A methionine lies among polar and aromatic side chains on a helical face of profilin, the actin-binding protein that is the target here. The binder is a nanobody of 115 residues. All structures and outcomes below are computed, and experiments might show different effects on binding.

Target sequence: MSWQSYVDNLMADGSCQDSAIVGYTDAKYVWAAHAGGTFSNITPQEIDVLIGKDRTSFFTNGMALGSKKCSVIRDSLHNEGDWTMDIRTKSQGGEPTYNITVGKAGKALVLVMGKEGVHGGQLNKKAFTMAEYLRKSGS

Starting nanobody: QVQLQESGGGLVQAGGSLRLSCAVSGIIGSKYDAYWYRQAPGKQRELVAIIFVGGLKLYADSAKGRFTISRDNTKNTVYLQMDNLKPEDTAVYYCNALDAEGDYWGQGTQVTVSS

Numbering runs sequentially along each chain rather than by an antibody scheme. Residues written like M130 are profilin's unless assigned to the binder, and edited positions are always the binder's. Each candidate is built on, and compared with, the best design so far, called the reference.

## Candidate 1: positions 56, 99 and 102

L to Q at position 56 replaces a CDR2 leucine that rests against M1, Y6 and N9. In CDR3, D to N at position 99 alters a residue whose backbone bonds to Q122, and G to N at position 102 one that grazes Q122. Predicted binding is greatly reduced. No reliable pose emerges, so the cause is uncertain, although glutamine may be too polar for the leucine's surroundings.

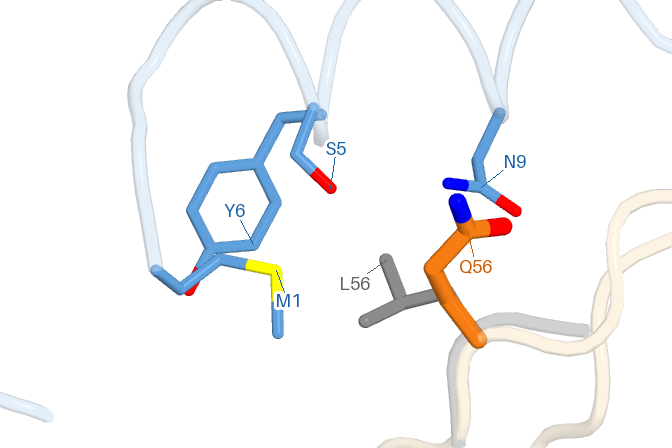
L to Q at position 56, overlaid on the earlier pose near M1, Y6 and N9, with the old side chain gray, the new one orange and target residues blue. Here and below, any dashes link polar atoms that lie close in one sampled model; a bond that most other predictions lack is treated as absent in the text.

## Candidate 2: positions 56, 98, 101 and 103

L to I at position 56 reshapes the same leucine. L to A at position 98 shortens a side chain lying against Q122 and K125, E to L at position 101 changes one that skims Q122, and D to S at position 103 removes a salt bridge partner of K125. The modelled interface deteriorates sharply, leaving no dependable placement. Giving up both packing and charge pairing at K125 is a plausible cause.

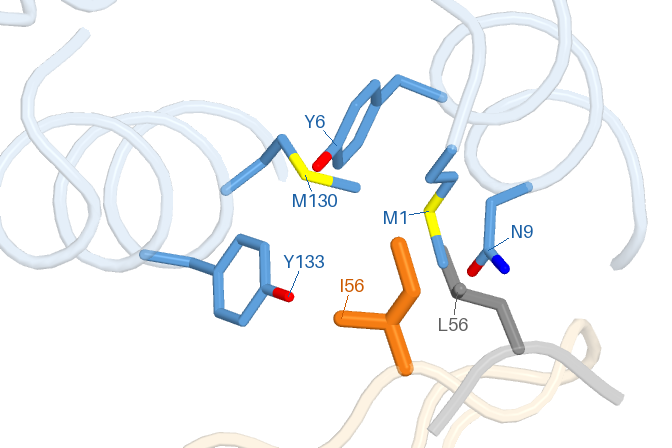
L to I at position 56, with M1, Y6, N9, M130 and Y133.

## Candidate 3: positions 28, 52 and 99

F to W at position 52 enlarges a CDR2 ring that touches N9 and M130. It comes with I to T at position 28, which has no lasting target contact, and D to N at position 99, beside Q122. The combination is predicted to improve binding and becomes the reference. The tryptophan lies against T129, M130 and Y133, and position 99 keeps its backbone bond, though position 56 loses its own to N9. The broader ring may cover the helix better, but its share of the gain is not isolated.

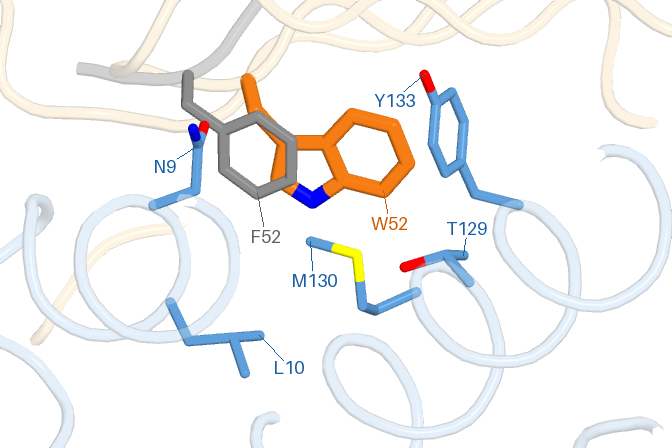
F to W at position 52, with N9, T129, M130 and Y133.

## Candidate 4: positions 52 and 102

W to N at position 52 puts a small amide where the ring meets T129, M130 and Y133, while G to L at position 102 adds bulk near Q122. This is a far poorer predicted binder, with no trustworthy pose. Asparagine probably cannot replace the ring's nonpolar surface, and leucine may also strain CDR3.

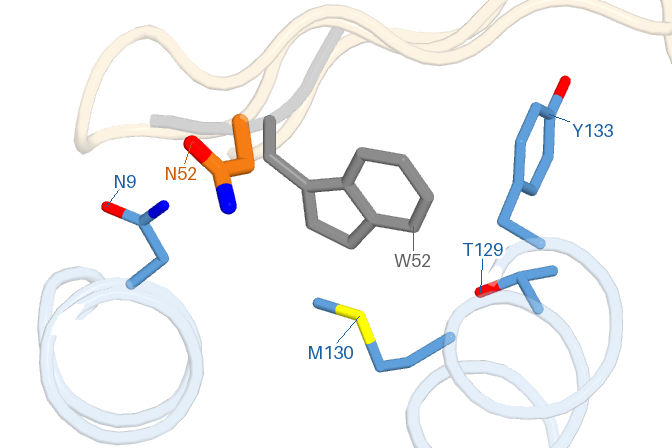
W to N at position 52, with T129, M130 and Y133.

## Candidate 5: positions 56, 59, 102 and 103

L to M at position 56 changes the contact with M1, Y6, N9 and Y133. Y to A at position 59 and G to E at position 102 affect glancing contacts with K136 and Q122, respectively, and D to T at position 103 removes the charge paired with K125. Together they are predicted to diminish binding severely. The complex is too uncertain to read, though the missing salt bridge recalls candidate 2.

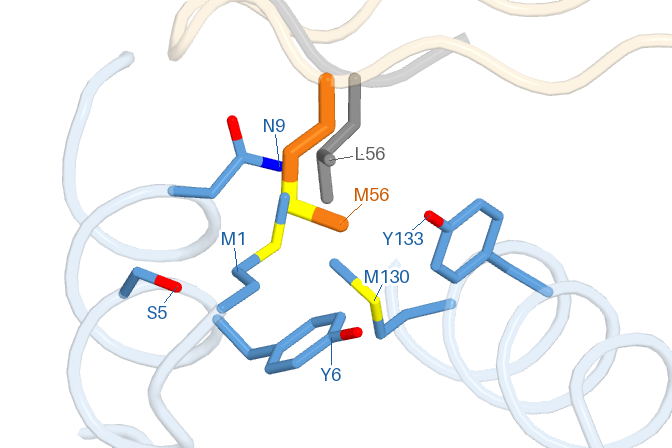
L to M at position 56, with M1, Y6, N9 and Y133.

## Candidate 6: positions 53 and 58

In CDR2, V to A at position 53 trims a side chain against A12 and D13, and L to F at position 58 enlarges one against E132 and Y133. The modelled interface improves, and both edits carry forward. Alanine keeps the valine's partners, while phenylalanine extends its reach to K136. The backbone at positions 55 and 56 now bonds to N9, suggesting that the loop sits more snugly.

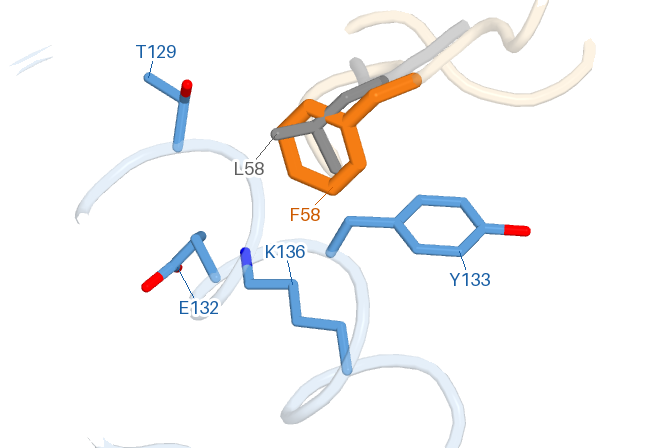
L to F at position 58, with E132, Y133 and K136.

## Candidate 7: positions 30, 33, 54 and 55

D to S at position 33 removes a CDR1 charge that pairs with K126 but lies close to the like-charged D13. G to N at position 54 alters a glycine grazing N9 and A12, G to E at position 55 one whose backbone bonds to N9, and S to Y at position 30 a residue without steady contact. Predicted binding falls steeply. The serine only brushes D13, and although the asparagine meets N9, positions 55 and 56 lose their bonds to it. The turn may need its glycines to present that backbone.

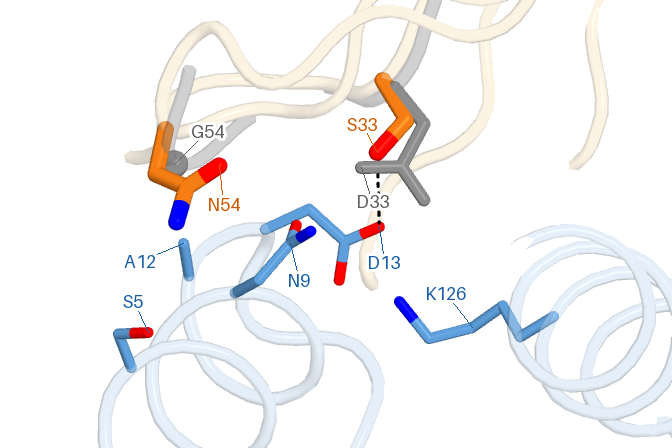
G to N at position 54 and D to S at position 33, with N9, A12, D13 and K126.

## Candidate 8: positions 30, 33 and 99

D to N at position 33 neutralizes the side chain between D13 and K126. N to D at position 99 restores a charge where the backbone bonds to Q122, and S to G at position 30 lies off the interface. The result is a much poorer predicted binder. The new asparagine bonds to D13 and the Q122 bond survives, but the K126 salt bridge disappears and the binder's W52 leaves Y133. Those losses may outweigh the new bond.

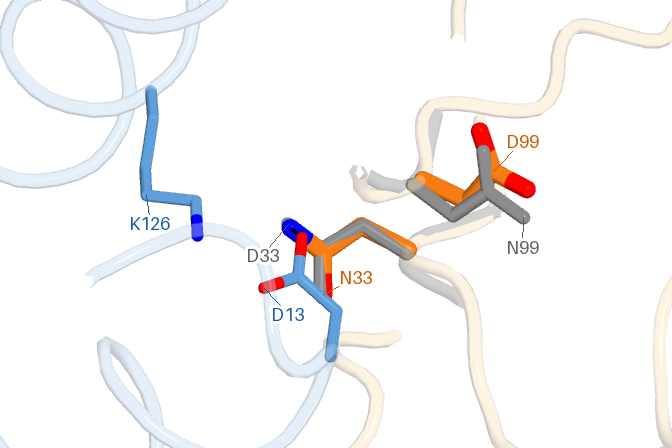
N to D at position 99 and D to N at position 33, with D13 and K126.

## Candidate 9: positions 29 and 33

D to T at position 33 again replaces the partner of K126, alongside G to D at position 29, which makes no steady contact. The pair is predicted to impair binding. Threonine hydrogen-bonds to D13 in place of the salt bridge. The binder's W52 and L56 gain contact with N9 and its L98 with K126, while its A100 leaves S15. These mixed changes do not clearly explain the decline.

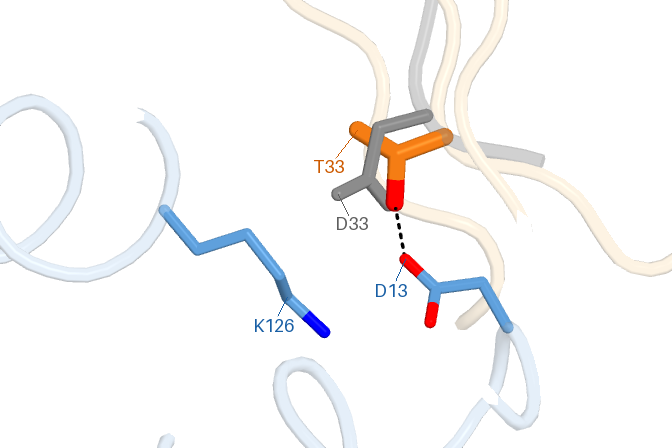
D to T at position 33, with D13 and K126.

## Candidate 10: positions 56 and 100

L to E at position 56 brings a charge among M1, Y6, M130 and Y133, and A to V at position 100 enlarges the CDR3 residue against S15. Predicted binding is drastically reduced, and no credible pose remains. Burying a carboxylate in that largely nonpolar patch would be costly, and valine could crowd the target loop.

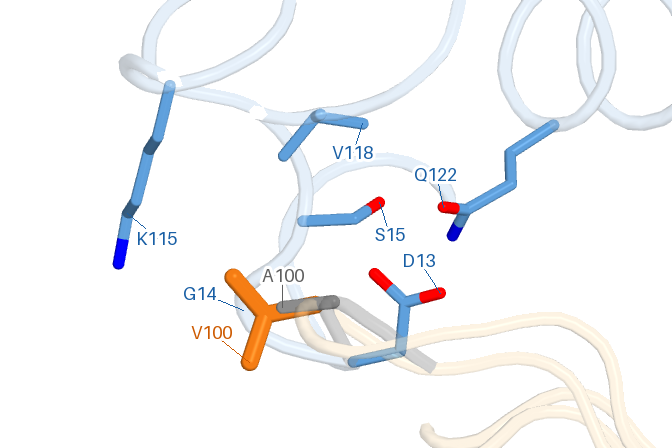
A to V at position 100, with D13, G14, S15 and Q122.

## Candidate 11: positions 54 and 102

G to D at position 54 and G to K at position 102 add charged side chains to glycines that lightly touch N9 and A12, and Q122, respectively. The modelled interface deteriorates badly, with no settled orientation. Since neither glycine makes much contact, their value may lie in the backbone shapes they allow.

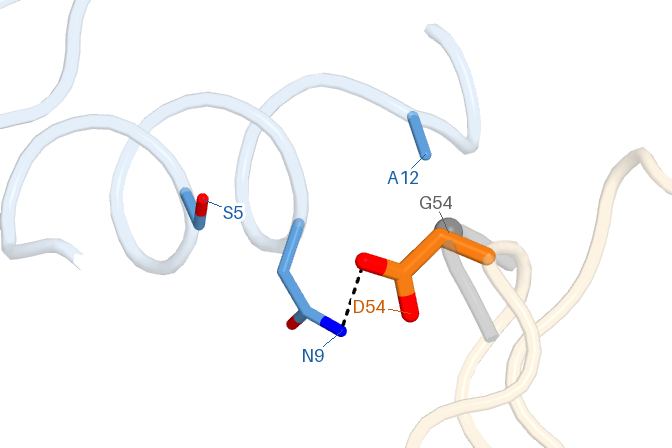
G to D at position 54, with S5, N9 and A12.

## Candidate 12: positions 50, 55, 56 and 98

I to L at position 50 changes the contact with T129, and G to L at position 55 the residue bonded to N9. L to S at position 56 shrinks the side chain among M1, Y6, M130 and Y133, while L to E at position 98 puts an acid against Q122 and K125. These edits are predicted to diminish binding greatly. The pose is unresolved, perhaps because both leucines give way to polar residues.

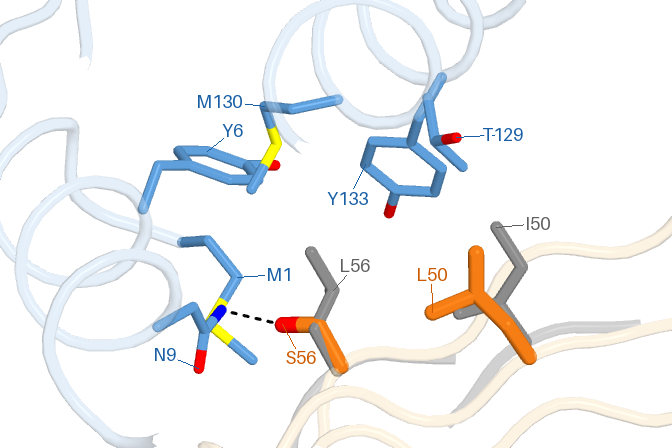
L to S at position 56 and I to L at position 50, with Y6, N9, T129, M130 and Y133.

## Candidate 13: positions 33, 52 and 99

W to F at position 52 shrinks the ring on T129, M130 and Y133. It joins D to N at position 33, between D13 and K126, and N to D at position 99, beside Q122. Predicted binding is much reduced. Phenylalanine misses Y133, the asparagine scarcely reaches D13 or K126, and the Q122 bond persists. Candidate 8 shares the latter two edits and also fares badly, so the smaller ring need not be responsible.

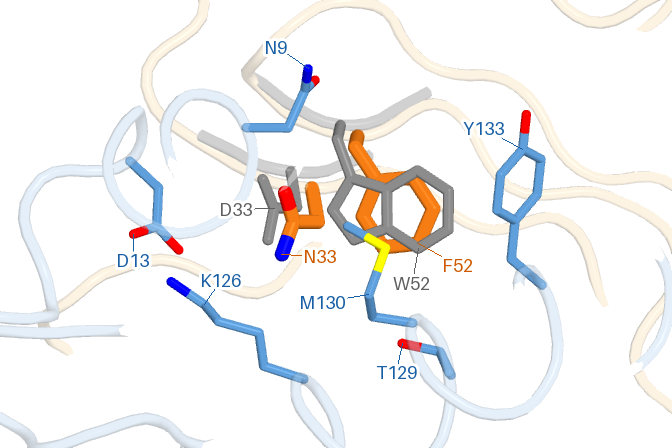
W to F at position 52 and D to N at position 33, with D13, K126, T129, M130 and Y133.

## Candidate 14: positions 96, 99 and 102

Within CDR3, N to T at position 96 replaces a hydrogen-bond partner of K125. N to V at position 99 changes the residue bonded to Q122, and G to A at position 102 one that brushes it. The candidate is a far poorer predicted binder and cannot be placed with confidence. Threonine may be too short for K125, or the loop may change shape.

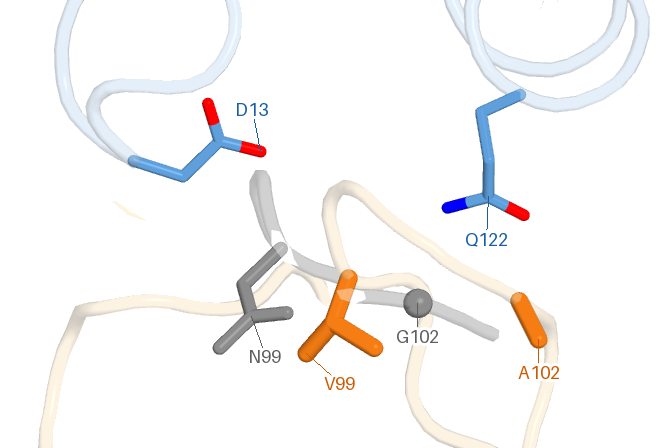
N to V at position 99 and G to A at position 102, with D13 and Q122.

## Candidate 15: positions 29, 33, 58 and 101

G to D at position 29, off the interface, and D to T at position 33, between D13 and K126, return. With them come F to I at position 58, where the ring touches E132, Y133 and K136, and E to D at position 101, which skims Q122. The set is predicted to boost binding and becomes the reference.

Threonine bonds to D13, isoleucine touches only Y133, and neither new aspartate makes steady contact. The binder's W52 leaves T129 and Y133 for N9, L10 and K126, while keeping M130. The first two edits lose ground in candidate 9, so the edit at 58, at 101 or both make the difference, perhaps by letting the tryptophan settle between the helices.

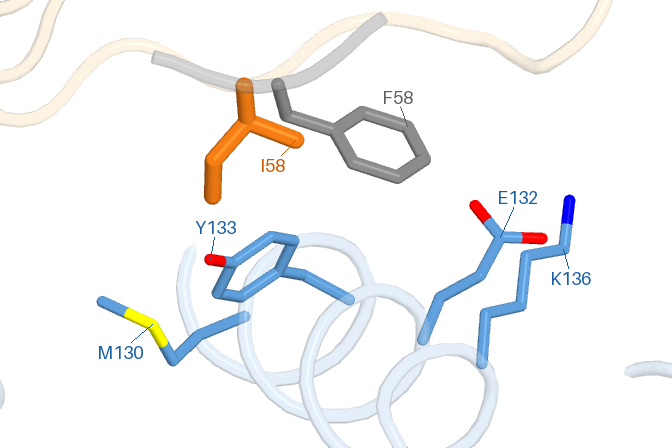
F to I at position 58, with M130, E132, Y133 and K136.

## Candidate 16: positions 28, 30, 57 and 101

T to I at position 28, S to G at position 30, K to P at position 57 and D to Y at position 101 all alter residues without lasting target contact. Predicted binding is reduced. The replacements make no steady contact either, but the binder's K31 now meets D13, and its A100 loses a backbone bond to that residue. An indirect effect on loop shape seems likely.

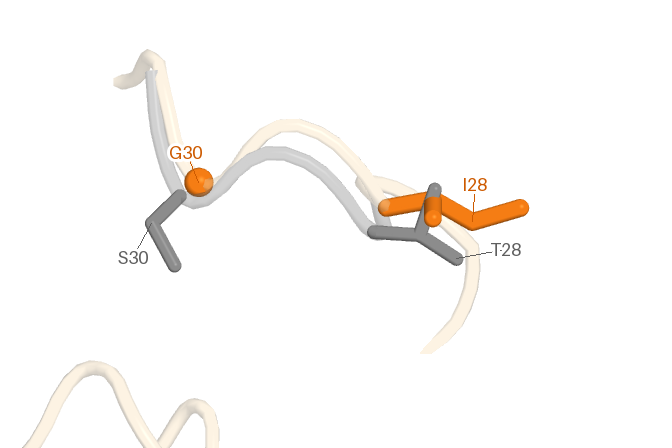
T to I at position 28 and S to G at position 30, with no target residue near enough to show.

## Candidate 17: positions 55 and 99

G to R at position 55 adds a long side chain where the backbone bonds to N9. N to G at position 99 removes one that grazes D13, S15 and Q122. The modelled interface deteriorates. Arginine keeps the backbone bond, but the binder's L56 no longer rests on N9, and the new glycine misses Q122. A shifted CDR2 turn or a looser CDR3 could be responsible.

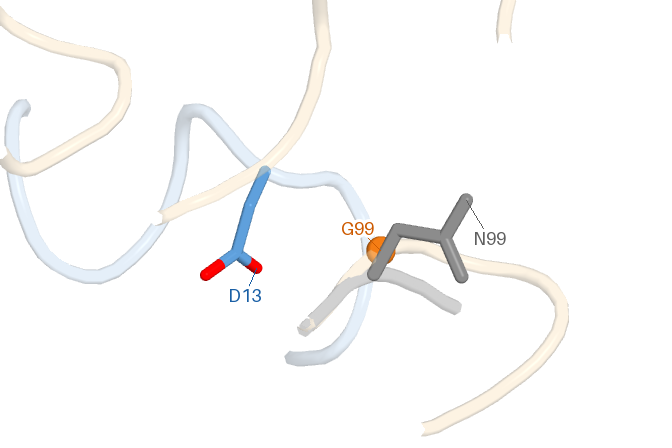
N to G at position 99, with D13.

## Candidate 18: positions 35, 52 and 102

Y to F at position 35 removes the hydroxyl from a CDR1 ring against K125. W to F at position 52 shrinks the contact with N9, L10, K126 and M130, and G to D at position 102 adds charge near Q122. The edits are predicted to impair binding heavily. Position 35 still meets K125, but position 52 loses L10 and K126, the aspartate finds no partner, and the binder's G54 loses its bond to N9. The smaller ring may leave the space between the helices underfilled.

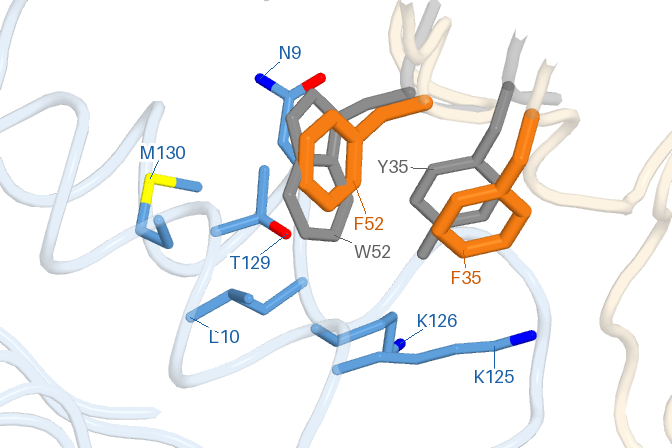
W to F at position 52 and Y to F at position 35, with N9, L10, K125, K126 and M130.

## What profilin asks of a binder

Candidate 15 is the best design, with a confidently modelled interface and predicted binding far above that of the start. Its changed residues are T28, D29, T33, W52, A53, I58, N99 and D101.

Final nanobody: QVQLQESGGGLVQAGGSLRLSCAVSGITDSKYTAYWYRQAPGKQRELVAIIWAGGLKIYADSAKGRFTISRDNTKNTVYLQMDNLKPEDTAVYYCNALNADGDYWGQGTQVTVSS

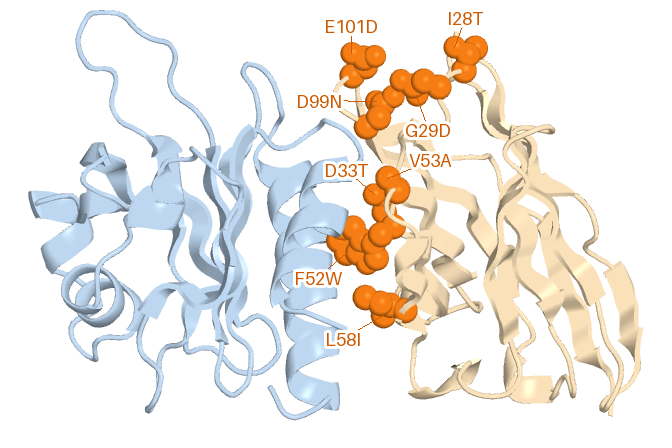
The whole final complex, with profilin pale blue, the binder pale orange and side chains that differ from the start as orange spheres.

The predictions favor a nonpolar CDR2 core: tryptophan at position 52 against N9, L10, K126 and M130, leucine at 56 against Y6, N9 and M130, and isoleucines at 50 and 58 against T129 and Y133, respectively. Alanine suffices at 53, and glycines at 54 and 55 offer backbone bonds to N9.

Around this core, the models favor tyrosine at 35, asparagine at 96 and aspartate at 103 to engage K125, with leucine at 98 against Q122 and K126. Alanine at 100 bonds to D13 through its backbone, and the framework aspartate at 61 pairs with K136. Threonine at 33 also bonds to D13, but appears in an improved design only alongside the edits at 58 and 101.

The predictions argue against shrinking the tryptophan, replacing leucine 56 or 98, neutralizing aspartate 103, and adding side chains to glycines 54, 55 and 102. Every such candidate fares worse, but each carries several edits, so these cautions rest on recurring patterns rather than isolated effects.